# Shaping a nanobody against a blue copper domain

We start with a 121-residue nanobody docked against a mostly loop-built surface of its target, a blue (type 1) copper domain-containing protein from Nitrososphaerota.

Target: MKQTIKENTVDIVGIESPFFSPNIINVLPRQTITFDNIDGNQHTITSVKAGTIEPDGKFDSKLLAPGKKFEITLNEKGTYEYFCAVHPPMRGKIIIS

Starting nanobody: QVQLQESGGGLVQAGGSLRLSCAASGRTSSILSMGWFRQAPGTEREFVAAIAWIYGSTYYADSVKGRFTISIDKAKNTVYLQMNSLKPEDTAVYYCAALSLDRSGGAKAYWGQGTQVTVSS

I number each chain sequentially, without an antibody scheme. All structures and effects here come from a prediction model, and real binding may differ.

The binder's CDR1, CDR2 and L99 of CDR3 gather around the target's A85 to P89 loop. More of CDR3 runs along target D60, K62 and L63, while framework F37 and W111 cover target I53. Each design makes substitutions in the binder, starting from the best so far, which I call the template.

## 1. S33->G, S104->A, G105->D

This variant shows greatly reduced predicted binding. The model cannot place it reliably, so we have only the old contacts. In CDR1, S33 hydrogen-bonds to the backbone of target A85 and touches V86 and P88. Glycine has no side chain to offer there, though either CDR3 substitution, beside target K62, could also matter.

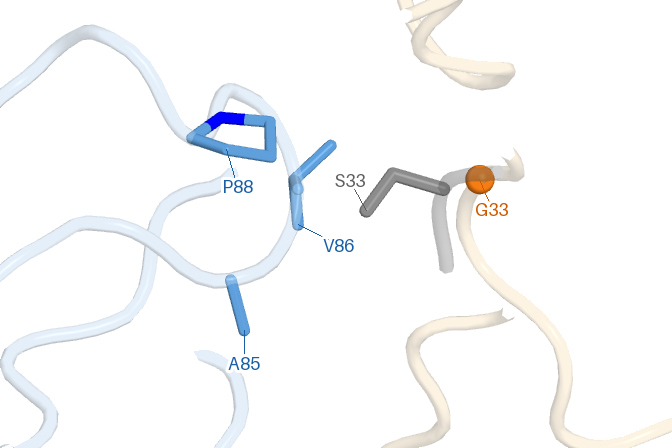
S33->G, overlaid on the template's pose near target A85, V86 and P88, with old side chains gray, new ones orange and target residues blue. Throughout, dashed lines are the polar contacts of just the one model drawn; a bond that most other predictions lack is treated as absent in the text.

## 2. S33->V, L99->W, L101->V

If I have to sum up this prediction, it is much worse. No dependable pose emerges. Valine lacks the hydroxyl of S33, tryptophan may crowd the space L99 fills against target F83, A85 and P88, and a shorter residue 101 may miss target L63.

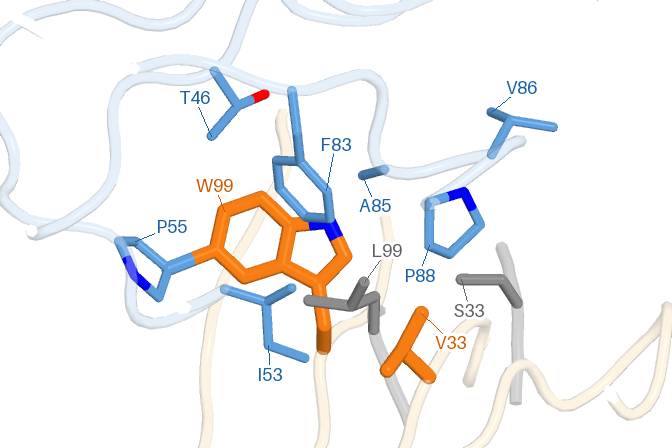
L99->W and S33->V near target F83, A85, V86 and P88.

## 3. A52->M, A109->S

After these substitutions, we expect a large loss in affinity relative to the template. The docking is uncertain. A52, in CDR2, rests against target V86, whereas A109 only grazes the target, so I suspect the long methionine lacks room.

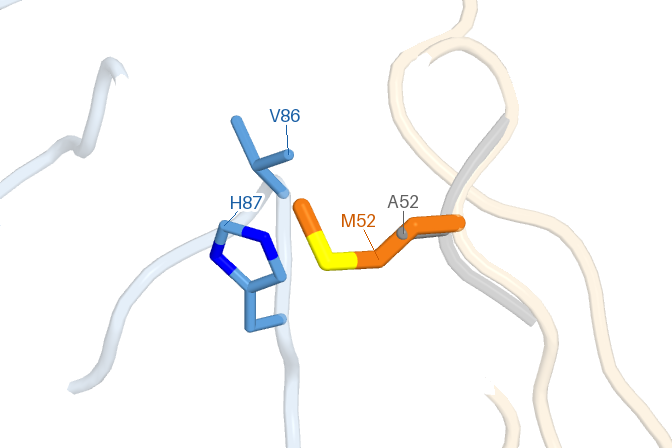
A52->M, overlaid on the template's pose near target V86 and H87.

## 4. S33->M, Y55->N, S57->F

On the prediction, this variant may well bind far less tightly than the template. M33 touches target I53 and P88 but gives up the hydrogen bond to A85. N55 loses tyrosine's contacts with target N41, Q42, V86 and H87. F57 reaches target P89, but the binder shifts and W111 leaves target I53 and E54. Losing serine 33 is a recurring suspect.

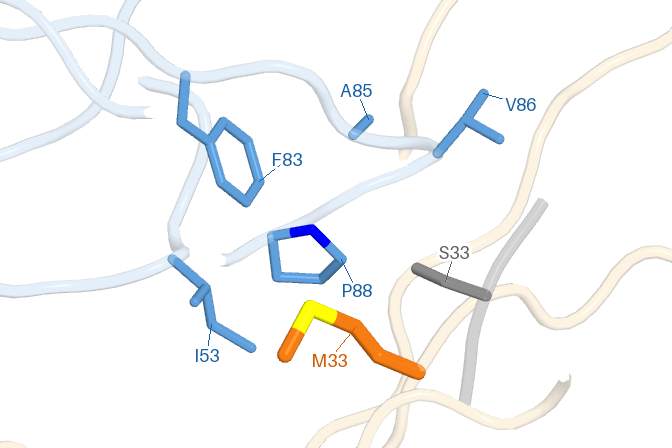
S33->M near target I53, A85, V86 and P88.

## 5. L32->M, Y55->S, A107->T

Following these substitutions, the modelled complex is about equally stable. In CDR1, M32 adds target L63 to its contacts with A85 and V86. T107 keeps the backbone hydrogen bond to target D60, adds another, and nestles against T46 and P55. S55 has no lasting contact, so either the tyrosine is dispensable or those gains offset its loss. The template stays.

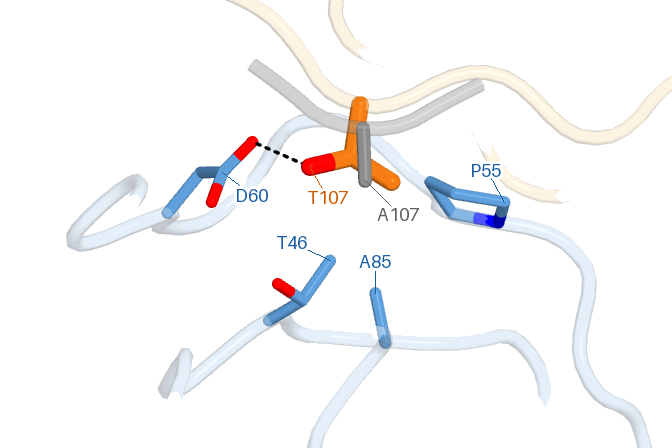
A107->T near target T46, P55, D60 and A85.

## 6. S57->M, S104->Y

With this pair, predicted affinity falls sharply. M57 gains contact with target H87 and P89, but Y104 loses the backbone hydrogen bond to target K62. Hydrogen bonds from binder Y55 and W111 also disappear. Perhaps the added bulk unsettles the fit.

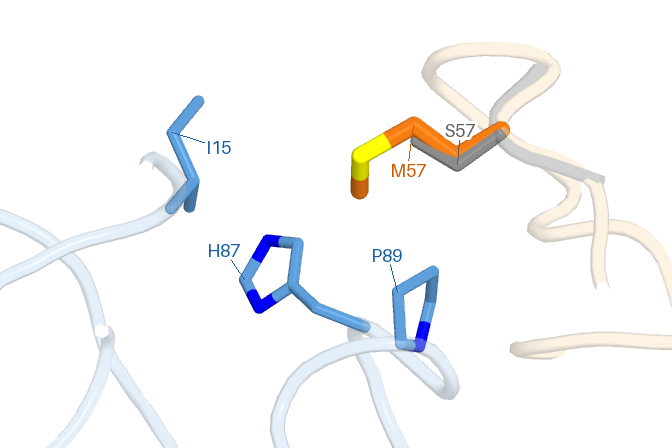
S57->M near target I15, H87 and P89, with the old binder overlaid on the new pose.

## 7. A52->W, Y59->T, G105->S

This variant shows much weaker predicted binding. With no trustworthy pose, I can only infer that tryptophan overfills the space beside target V86, or that threonine cannot replace the Y59 ring against target P89. Position 105 has little contact to lose, though glycine's flexibility could matter.

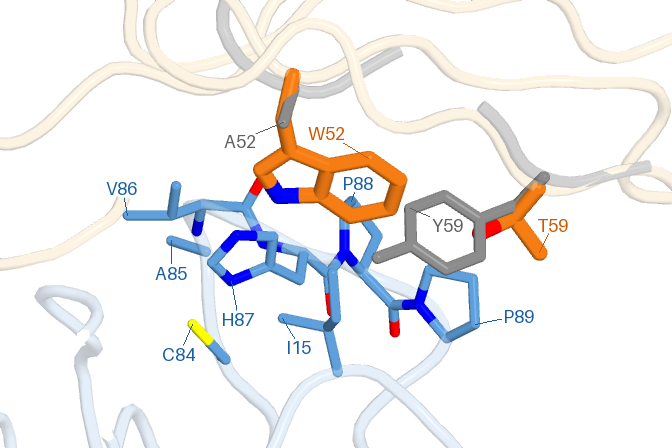
A52->W and Y59->T, overlaid on the template's pose near target V86, H87, P88 and P89.

## 8. S29->D, G106->Y

In a word, the prediction is better. G106, in CDR3, only brushes target D60 and K62, whereas tyrosine lies against both. An aromatic ring can cover the aliphatic stems of charged residues, which plausibly helps. Residue 29 stays off the interface, but an indirect contribution remains possible. Both substitutions enter the template.

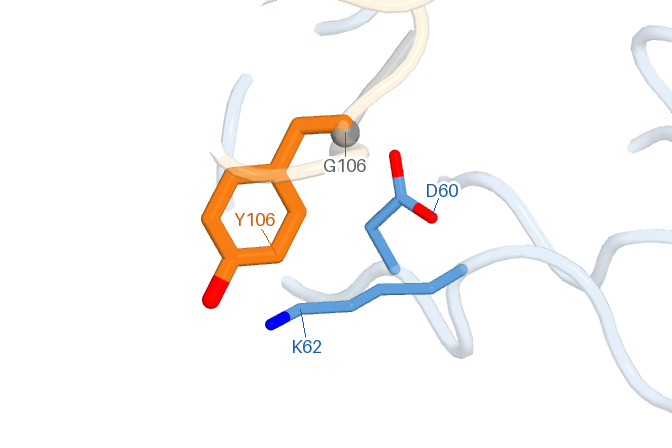
G106->Y beside target D60 and K62.

## 9. Y59->V, S104->A, A109->T

After these changes, the binder is expected to lose much of its affinity. The template's Y59 covers target H87 and P89, while valine touches only P88. A104 preserves the backbone hydrogen bond to target K62, and T109 loosens contact with target E54. The missing ring is my leading suspect.

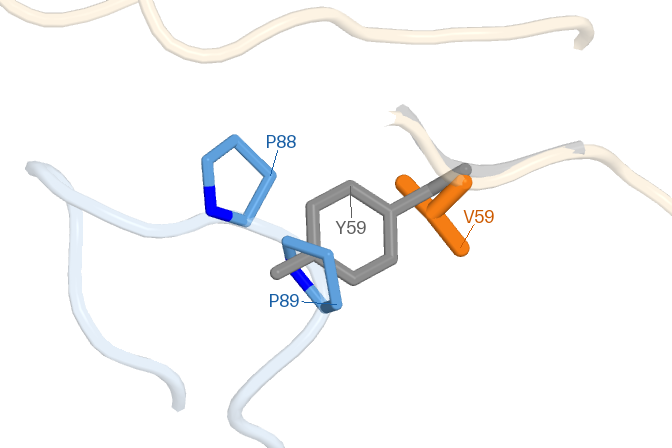
Y59->V near target P88 and P89, with the old binder overlaid on the new pose.

## 10. S104->E, A109->T

This variant may well bind as tightly as the template, according to the model. E104 retains the backbone hydrogen bond to target K62, so serine seems unnecessary for it. T109 only skims target E54 and P55. The binder shifts, trading contacts at target V86 and P88 for others at T52 and I53. We keep the template, and A109->T looks an unlikely sole cause of the previous loss.

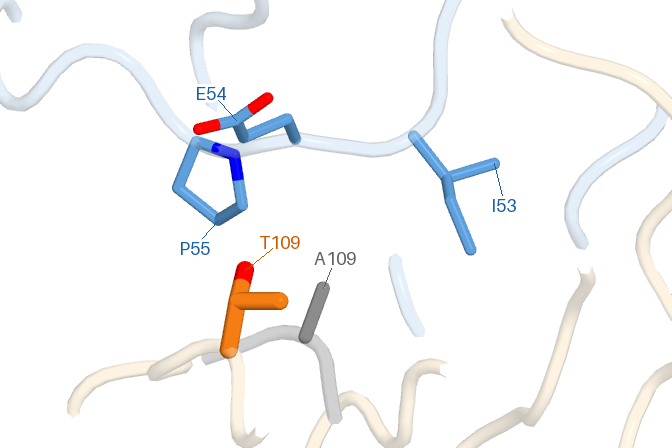
A109->T near target I53, E54 and P55.

## 11. Y55->W, S57->M, Y59->Q

With these CDR2 substitutions, the predicted complex is less stable. W55 holds none of tyrosine's contacts. M57 meets target I15, while Q59 keeps target P89 but loses H87. Once more, removing the ring at 59 accompanies a loss, without being tested alone.

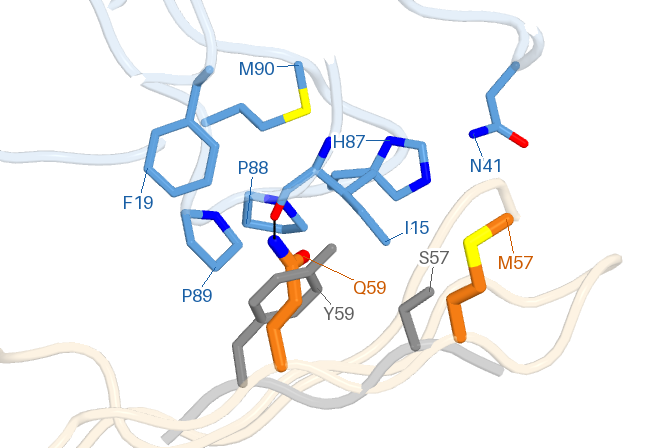
Y59->Q and S57->M near target I15, H87 and P89.

## 12. A52->Y, Y59->T, A107->W

Modified this way, the binder's computed affinity drops steeply. The model settles on no convincing arrangement. Large rings replace alanines beside target V86 and D60, and Y59 is gone again, so crowding and lost packing are both plausible.

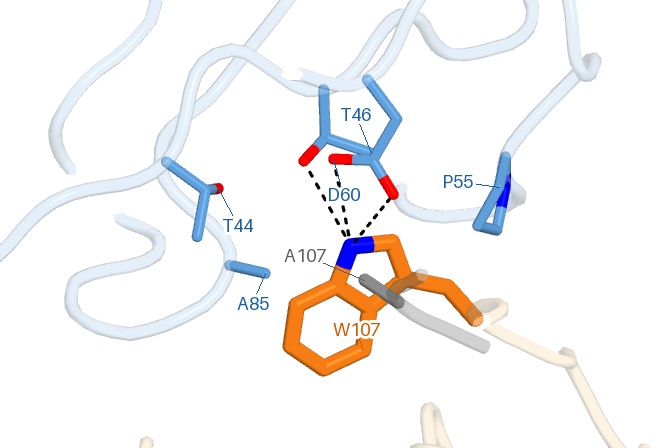
A107->W near target T44, T46, P55, D60 and A85.

## 13. M34->V, A107->V, A109->T

This variant shows improved predicted binding. V107 keeps the backbone hydrogen bond to target D60 and adds contact with A85, suggesting that a compact, branched side chain fits here. V34 makes no persistent contact, and T109 just grazes target P55. The pose shifts: framework R45 forms a salt bridge with target E54, while binder A52 and Y55 loosen from target V86. All three substitutions go forward, sharing the credit.

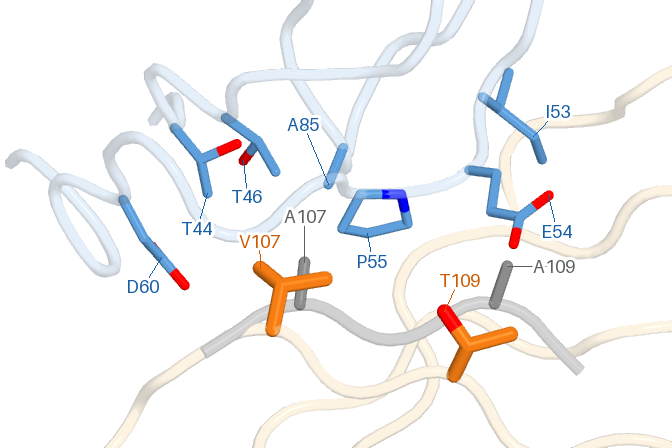
A107->V and A109->T near target I53, E54, P55, D60 and A85.

## 14. L32->K, Y55->R, Y106->G

My one-word summary of this prediction is worse. K32 keeps target V86 but loses A85, and R55 keeps target I15 but loses H87. G106 surrenders the packing against target D60 and K62, and binder S104 loses its hydrogen bond. That fits a useful role for Y106, although the new charges may also cost something.

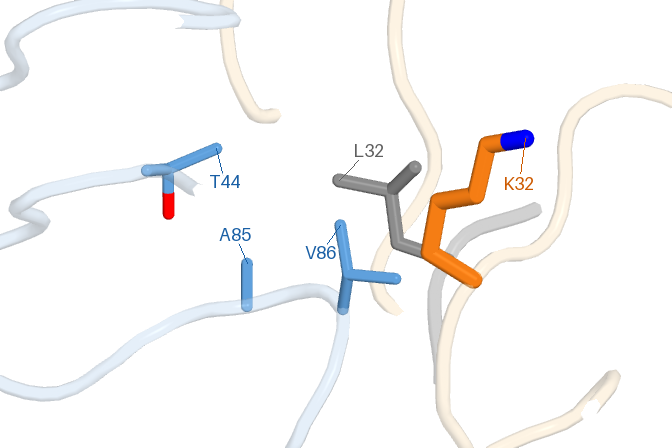
L32->K near target T44, A85 and V86.

## 15. A50->G, L99->R, Y106->G

Here we expect affinity far below the template's. No reliable complex is found. In the template, A50 touches target I53 and P88, and L99 sits among target I53, P55 and F83. Arginine probably suits that nonpolar patch poorly, while both glycines remove packing surface.

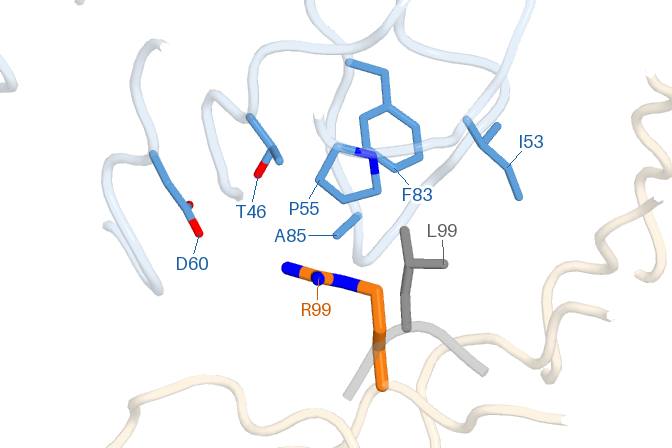
L99->R near target I53, P55, F83 and A85.

## 16. A52->V, Y55->S, S57->I

By prediction, this variant may well bind more tightly than the template. V52 contacts target V86 and H87, apparently filling space where larger residues may not fit. I57 moves from serine's contact with target P89 to I15, and S55 leaves the interface. The pose shifts, losing the R45 salt bridge, while binder Y59 gains a hydrogen bond to the backbone of target I15. We keep all three substitutions.

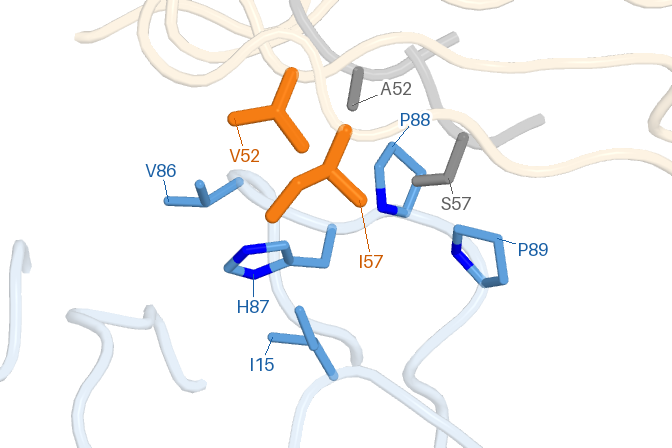
A52->V and S57->I near target I15, V86, H87 and P89.

## What this target wants

Design 16 is the best overall, with a confidently modelled interface and far better predicted binding than the start. It carries S29->D, M34->V, A52->V, Y55->S, S57->I, G106->Y, A107->V and A109->T.

Final nanobody: QVQLQESGGGLVQAGGSLRLSCAASGRTDSILSVGWFRQAPGTEREFVAAIVWISGITYYADSVKGRFTISIDKAKNTVYLQMNSLKPEDTAVYYCAALSLDRSGYVKTYWGQGTQVTVSS

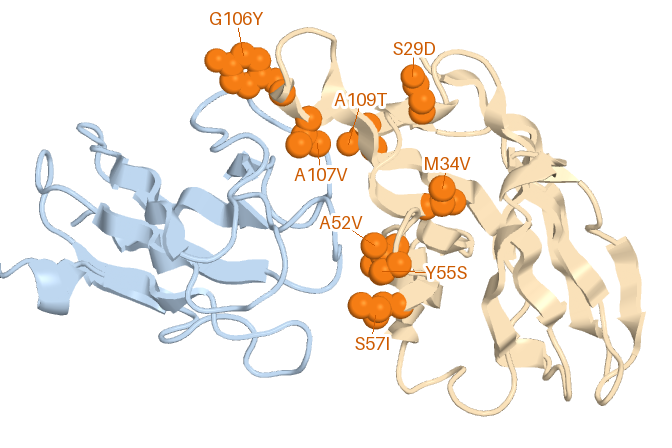
The final complex, with the target pale blue, the binder pale orange and side chains that differ from the start as orange spheres.

Since substitutions always come in groups, individual roles remain inferences. The predictions favor closely fitted, mostly nonpolar side chains around the target's A85 to P89 loop: binder L32, A50, V52 and L99, with I57 against nearby target I15. They also favor keeping S33, with its hydrogen bond to the backbone of target A85, and aromatic Y59 against target H87 and P89.

In CDR3, they favor tyrosine at 106 across target D60 and K62, and a small branched residue at 107. Backbone hydrogen bonds from 104 and 107 hold that edge, while binder F37, T109 and W111 cover target I53. Position 55 can be small.

The things to avoid are long or aromatic side chains at 52, tryptophan at 107, bulk or charge at 99, and replacing S33 or Y59. The predictions favor modest additions that fill a gap and preserve the backbone hydrogen bonds.